Researcher: The target is a pyridoxamine 5'-phosphate oxidase family protein from Leptotrichiaceae: MDIKKEFETIMKDQAQIALATSVNDIPNVRITNFFYCGDSKALFFGSAKNSKKIEEFASNSHVAFTTVPKNESKYVRAQGIIKKSEKTVYDVKEAFVAKNPKMEFIIDNFGDNLDLFEIPLSEVTVTLENQEVHKLKL

The starting binder is a nanobody: QVQLQESGGGLVQAGGSLRLSCAASAAISGFDVVGWYRQAPGKERAAAAAAFLGVPRAAADSVKGRFTISRDNAKNTVYLQMNSLKPEDTAVYYCAAWRFDDIDKDYWGQGTQVTVSS

Computed backbone of the complex, before any changes:
């Protein structure tokens, strides 16, 4: 069993996370598209510049997520510290488009309305079929 | 299941105007991206104009200042106003919509032909 390979497959194939935030002990959660970069060991997503979740990140950068499986029971969970990336969505356009071809249209036409956020990952929890749970250090 | 239906295409002289309509079977306010795409003969389908979270854009430099996307939420209709039409604007025009966070699920109309004669 190669848990790192299972992790990489889930992060490549699953398109969305449910991203949880907390401000003053009040939680919030929303769905977002993402890509994972193995070289930087970080999860990336774009967000509209004036969205409410950006204010939540500024107030409390501690976040958690789960990937959202489509037609399977496997998923990845992690906690992390979210930050606004120094890169723009234009800088990572190829990675977004490789995962989601419609991101080309969005970035080309609305990239100035997006900020890029990243969550560096050090440890993830991988859930496989039959509720097998593995922790993986990256 | 959301269905989109375009209307308003046709034959128009260069320099003329047309307004395309796209009627949706569900609330248009539920979509983050609405847009008009066009496919000219022998070309790939390309974005002409779009709106993301209510912010409109002309998607190509060749239509900037001439094409305007708008919507009427009460009528569940998206419009494309096309002015100063040129023969190179001749194409099948498609209405499309999707949610930004569900980018893999998109909805398309069947297309309406616009022909601009010189």
């Amino acid at each position: 069993m190669d848990i790192k390979k299972e992790f990489e497959t889930i992060m490549k194939d699953q398109a969305q996370i449910a991203l949880a935030t907390s401000v003053n002990d009040i939680p919030n959660v929303r769905i977002t598209n993402f890509f994972y970069c193995g070289d930087s060991k970080a999860l990336f997503f774009g967000s509209a510049k004036n969205s409410k979740k950006i204010e939540e990140f500024a107030s409390n950068s501690h976040v958690a997520f789960t990937t959202v499986p489509k037609n399977e029971s496997k998923y990845v969970r992690a906690q992390g510290i979210i930050k606004k990336s120094e890169k723009t969505v234009y800088d990572v356009k190829e990675a977004f488009v490789a995962k989601n071809p419609k991101m080309e249209f969005i970035i080309d036409n609305f990239g100035d309305n997006l900020d890029l956020f990243e969550i560096p990952l050090s440890e993830v929890t991988v859930t496989l079929e039959n509720q097998e749970v593995h922790k993986l250090k990256l | 299941q959301v269905q989109l239906q375009e209307s308003g295409g046709g034959l128009v002289q260069a320099g003329g105007s047309l307004r395309l309509s796209c009627a949706a079977s569900a609330a248009i306010s539920g979509f983050d991206v609405v847009g008009w795409y066009r496919q000219a003969p022998g070309k790939e389908r390309a974005a002409a104009a779009a709106a993301f979270l209510g912010v409109p854009r002309a998607a190509a430099d060749s239509v900037k200042g001439r094409f305007t996307i708008s919507r009427d939420n009460a009528k569940n209709t998206v419009y494309l106003q096309m002015n100063s039409l040129k023969p190179e604007d001749t194409a099948v025009y498609y209405c499309a919509a999707w949610r930004f966070d569900d980018i893999d699920k998109d909805y398309w109309g069947q297309g309406t032909q616009v022909t601009v004669s010189s």

How does it sit?

Modeller: All structures here are predicted, and the binding outcomes are computed from them rather than measured. Numbering is sequential along each chain, not by an antibody scheme.

The binder's Val33 (CDR1), Ala47 (framework), Ala50 and Phe52 (CDR2) cover a hydrophobic target patch formed by Phe105, Ile106, Phe110 and Leu114. CDR3 hydrogen-bonds to target Asn33 and forms a salt bridge with target Lys102.

Researcher: What happens with p.Trp98Met and p.Asp106Trp in CDR3?

Modeller: Predicted affinity is lower. Binder Trp98 only grazes target Ile106, while Asp106 supplies the salt bridge to target Lys102. Losing that charge is a plausible cause, but the replacements come together and the variant has no reliable pose.

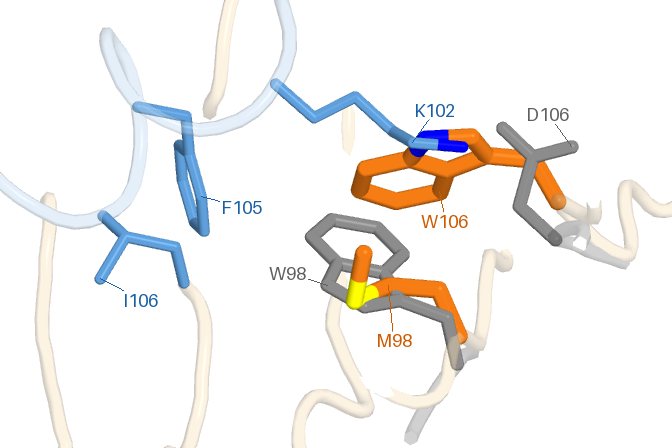
Replacements p.Trp98Met and p.Asp106Trp are overlaid on the earlier pose, with old side chains gray, new ones orange, and target Lys102, Phe105 and Ile106 blue. These views use one predicted model apiece and draw its polar contacts as dashes; a bond that most other predictions lack is treated as absent in the text.

Researcher: And p.Ala50Thr with p.Ala51Leu in CDR2?

Modeller: This variant is predicted to bind far worse. Binder Ala50 rests against target Phe105 and Phe110, and Ala51 brushes the latter. Larger side chains may not fit, though the new pose is too uncertain to tell.

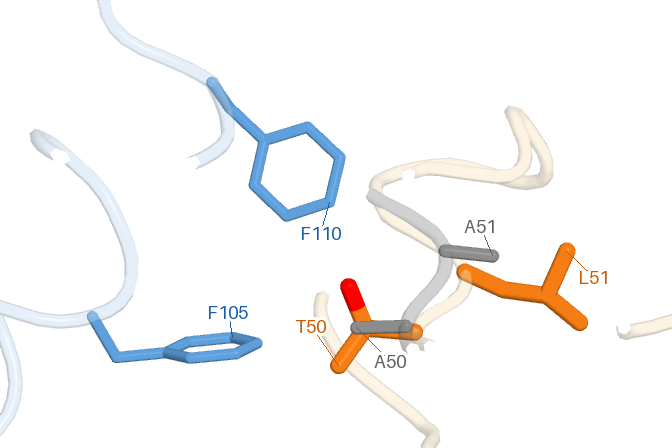
Replacements p.Ala50Thr and p.Ala51Leu are overlaid on the earlier pose beside target Phe105 and Phe110.

Researcher: What about p.Arg57Phe, also in CDR2?

Modeller: It is predicted to destabilize the complex. Arginine lies against target Phe110 and hydrogen-bonds to the Asn109 backbone. A phenyl ring cannot make that bond, but without a dependable pose, the lost bond and the ring's shape both remain possible causes.

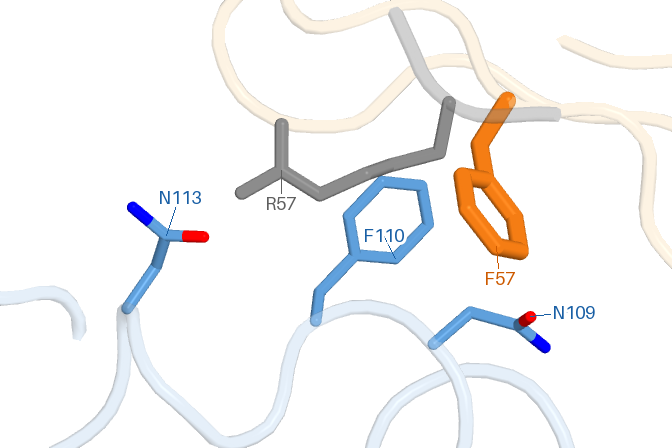
Replacement p.Arg57Phe is shown with target Asn109, Phe110 and Asn113.

Researcher: How do p.Phe52Ala in CDR2 and p.Ile103Pro in CDR3 fare?

Modeller: The variant is expected to be a weaker binder. Originally, Phe52 contacts target Phe110 and Leu114, while Ile103 contacts target Asn33, Asn100, Lys102 and Met103. Both replacements remove hydrophobic surface, and the variant cannot be placed with confidence.

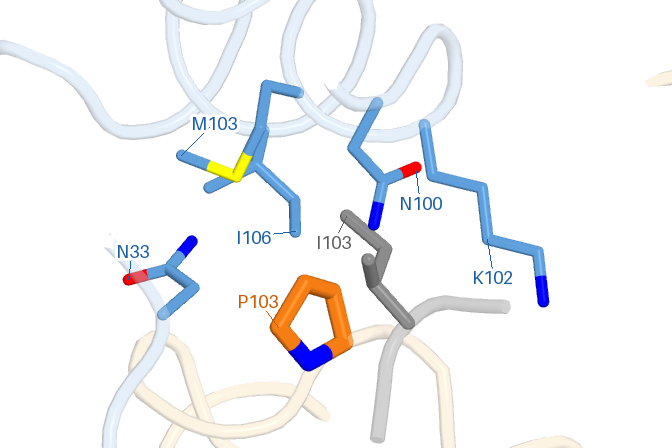
Replacement p.Ile103Pro is shown with target Asn33, Asn100, Lys102, Met103 and Ile106.

Researcher: And p.Ile103Pro alone?

Modeller: Predicted affinity is higher, making this the current lead. Proline keeps contact with target Asn100 and Lys102, although the backbone hydrogen bond to Lys102 goes. Binder Trp98 now meets that lysine, and Asp101 hydrogen-bonds to target Thr32. Proline may hold the loop in a useful shape, and the result implicates p.Phe52Ala in the previous loss.

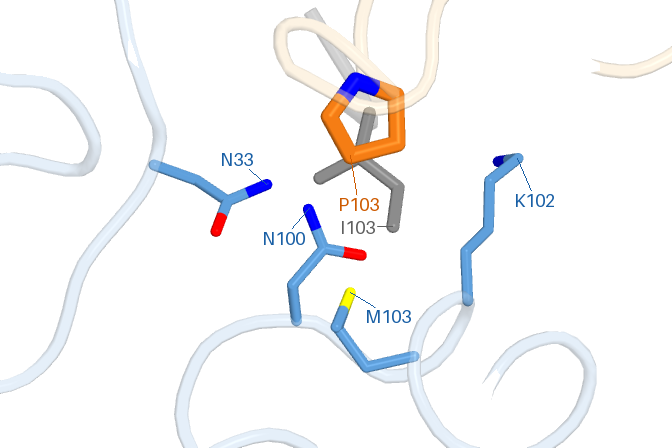
Replacement p.Ile103Pro appears beside target Asn33, Asn100, Lys102 and Met103.

Researcher: What do p.Phe100Leu and p.Asp101His do in CDR3?

Modeller: Predicted affinity is about the same, so neither is kept. Leucine retains the backbone bond to target Asn33 and contact with Met103, but loses Gly46, Ile106 and Leu114. Histidine gives up the bond to target Thr32. Gains elsewhere, including a salt bridge from binder Arg57 to target Asp112, may compensate.

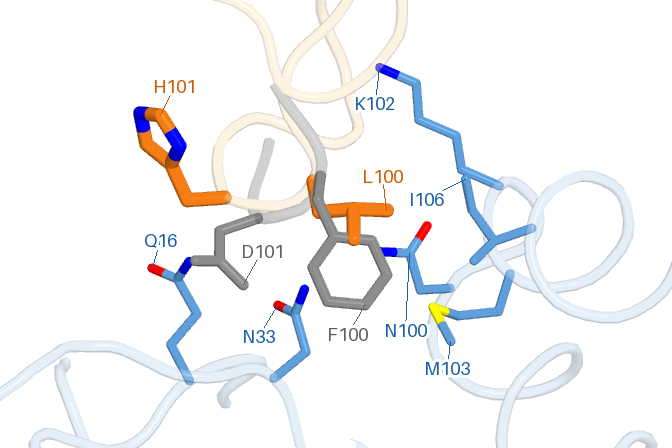
Replacements p.Phe100Leu and p.Asp101His appear near target Gln16, Asn33, Met103 and Ile106, with the old binder overlaid on the new pose.

Researcher: How about p.Arg57Thr with p.Phe100Val?

Modeller: The pair is predicted to stabilize the complex, and both carry forward. Threonine makes no lasting contact, and valine touches only target Leu114. However, binder Phe52 gains target Ala48 and Asn113, and binder Ala58 gains target Phe105. Smaller side chains may let CDR2 settle differently, though neither replacement can take sole credit.

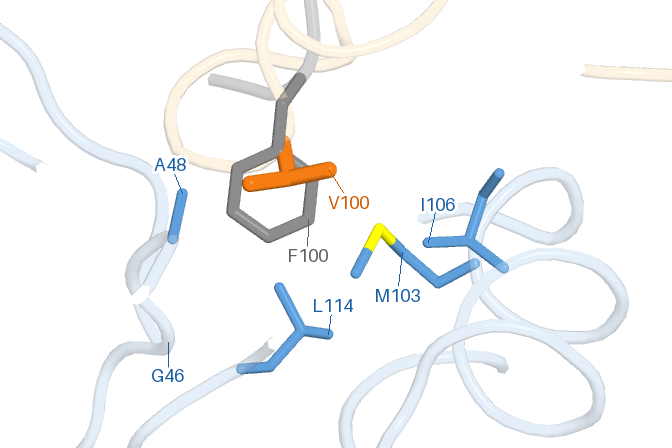
Replacement p.Phe100Val is shown with target Gly46, Ala48, Met103, Ile106 and Leu114.

Researcher: What follows from p.Ala50Asn in CDR2 and p.Asp102Arg in CDR3?

Modeller: Predicted affinity is far lower. Asparagine loses alanine's packing against target Phe105 and Phe110, while arginine trades a hydrogen bond to target Gln16 for contact with Ile31. A polar amide probably suits the aromatic patch poorly, but this pair alone cannot establish that.

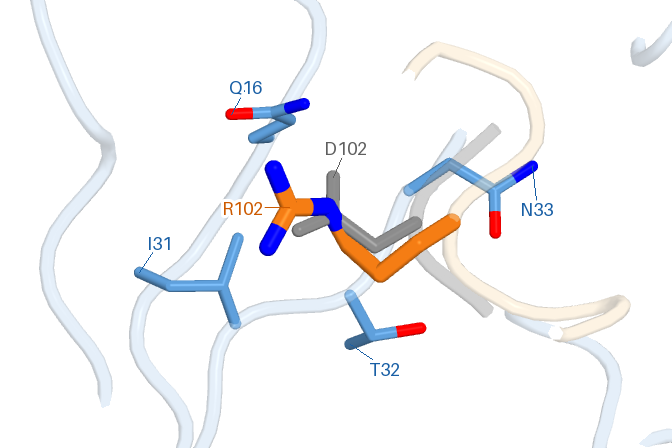
Replacement p.Asp102Arg is shown with target Gln16, Ile31, Thr32 and Asn33.

Researcher: And p.Trp98Tyr?

Modeller: It is predicted to bind worse than the current lead. Tryptophan touches target Lys102 and Ile106, whereas tyrosine keeps only Ile106. Binder Ala50 and Ala58 also lose target Phe105. The hydroxyl may be awkward against this largely nonpolar surface.

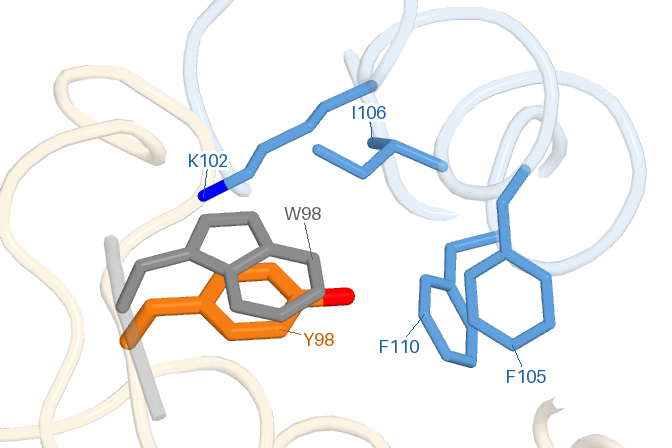
Replacement p.Trp98Tyr appears beside target Lys102, Phe105, Ile106 and Phe110.

Researcher: What about p.Leu53Phe in CDR2 with p.Asp101Phe in CDR3?

Modeller: A weaker binder is expected. Position 53 makes no stable contact either way. Phe101 reaches target Gly46, Ser47, Phe96, Met103 and Leu114, but sacrifices the salt bridge that Asp101 makes to target Lys53 in the current lead. The added packing may not repay that loss.

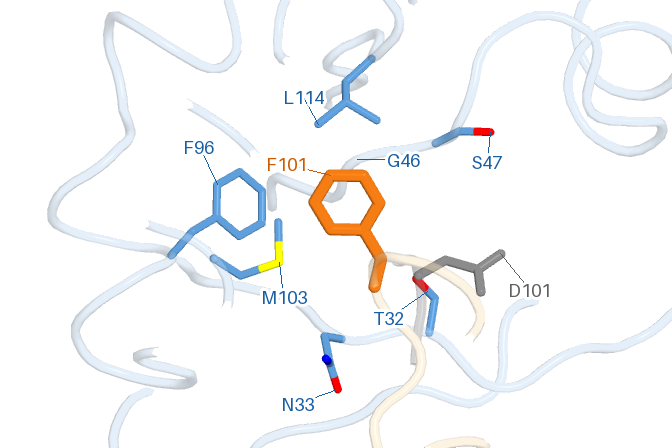
Replacement p.Asp101Phe is shown among target residues including Asn33, Gly46, Phe96, Met103 and Leu114.

Researcher: How does p.Asp32Asn in CDR1 fare with p.Asp102Arg?

Modeller: This variant is predicted to bind better and becomes the current lead. Position 32 only skims target Ala48 before and after. Arg102 again exchanges target Gln16 for Ile31, and binder Arg99 no longer sits near target Lys53, possibly easing repulsion. The individual contributions are unresolved, but p.Ala50Asn now looks the likelier cause of the earlier large drop.

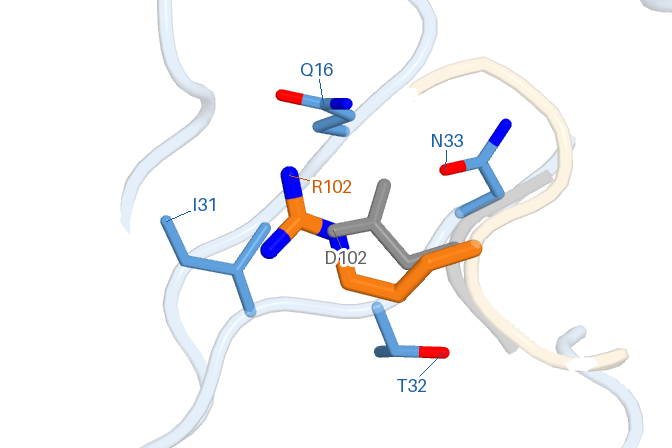
Replacement p.Asp102Arg appears beside target Gln16, Ile31, Thr32 and Asn33.

Researcher: And p.Phe52Leu with p.Trp98Phe?

Modeller: A stronger binder is expected, and both are kept. Leu52 retains target Phe110 but loses Ala48, Asn113 and Leu114. Phe98 preserves tryptophan's contacts with target Lys102 and Ile106. Both remain hydrophobic, but the contacts do not explain the gain.

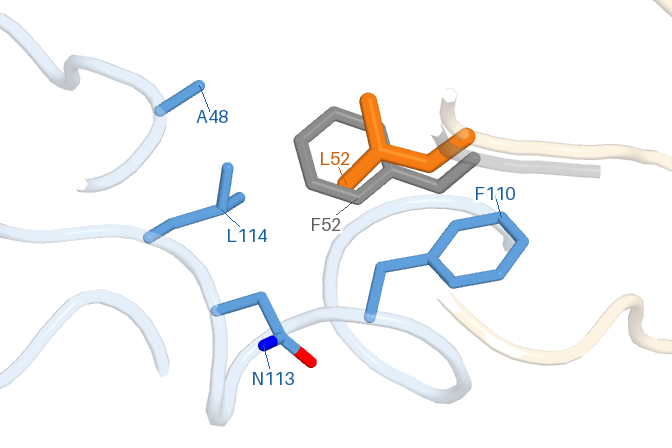
Replacement p.Phe52Leu is shown with target Ala48, Phe110, Asn113 and Leu114.

Researcher: What does p.Asp106Tyr do?

Modeller: It is predicted to destabilize the complex greatly. Tyrosine still lies against target Lys102 but cannot form the salt bridge. Binder Trp108 also loses that lysine, and Asp104 loses its bond to target Asn100. This single replacement suggests that packing cannot substitute for the negative charge.

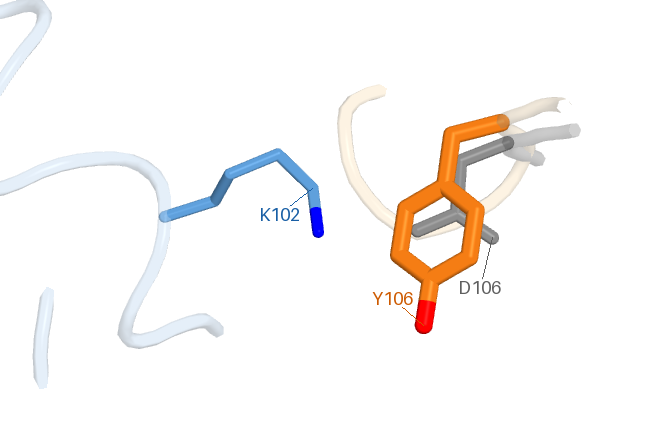
Replacement p.Asp106Tyr appears beside target Lys102.

Researcher: What about p.Ala51Leu with p.Phe98His?

Modeller: Predicted affinity is much lower, and no trustworthy pose emerges. Leucine adds bulk where alanine brushes target Phe110, and histidine brings polarity where phenylalanine meets target Lys102 and Ile106. Either could be responsible, though both variants containing p.Ala51Leu fall sharply.

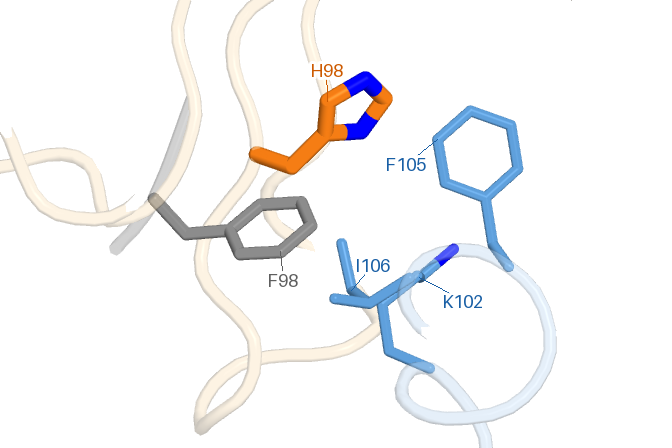
Replacement p.Phe98His is shown with target Lys102, Phe105 and Ile106.

Researcher: And p.Ala59Gln in CDR2?

Modeller: Predicted affinity is essentially unchanged, so the current lead stays. Both side chains make only glancing contact with target Phe105 and Asn109, consistent with a tolerant position at the rim.

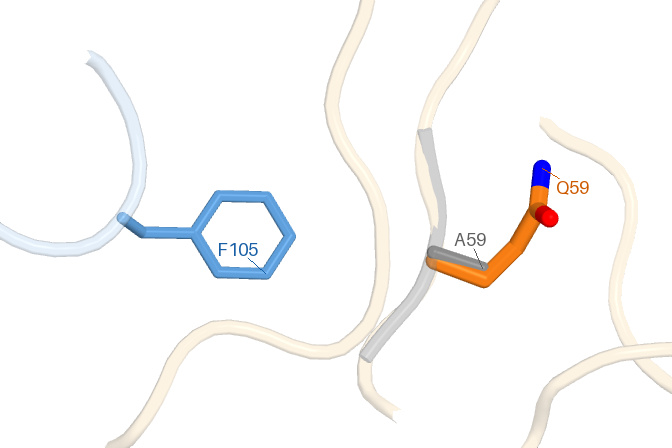
Replacement p.Ala59Gln appears beside target Phe105.

Researcher: Which design is best overall?

Modeller: The one carrying p.Asp32Asn, p.Phe52Leu, p.Arg57Thr, p.Trp98Phe, p.Phe100Val, p.Asp102Arg and p.Ile103Pro. It is predicted to bind far better than the start, with a confidently modelled interface.

Its sequence is: QVQLQESGGGLVQAGGSLRLSCAASAAISGFNVVGWYRQAPGKERAAAAAALLGVPTAAADSVKGRFTISRDNAKNTVYLQMNSLKPEDTAVYYCAAFRVDRPDKDYWGQGTQVTVSS

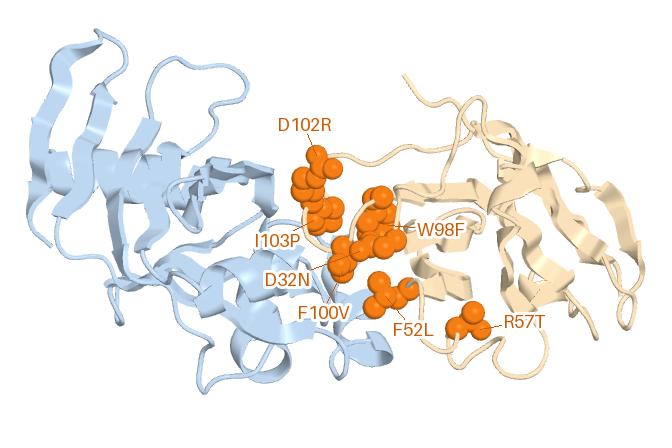
The whole final complex shows the target in pale blue and the binder in pale orange, with side chains that differ from the start as orange spheres.

Researcher: What does this target want from a binder?

Modeller: The predictions favor nonpolar cover for target Phe105 and Phe110, supplied by binder Ala47, Ala50, Leu52, Val55 and Ala58. In CDR3, they favor phenylalanine at 98 against target Lys102 and Ile106, a compact valine at 100 against target Leu114, and proline at 103, the only gain isolated to one replacement.

They also favor acidic partners for the target's lysines: binder Asp106 for Lys102 and, less certainly, Asp101 for Lys53. Around these, binder Asp101 and Asp104 hydrogen-bond to target Asn33, and Arg102 rests on target Ile31.

They disfavor tyrosine at binder positions 98 and 106 and phenylalanine at 57. Paired replacements also argue against enlarging 50 or 51, or shrinking 52 to alanine. Extra contacts alone do not ensure higher predicted affinity.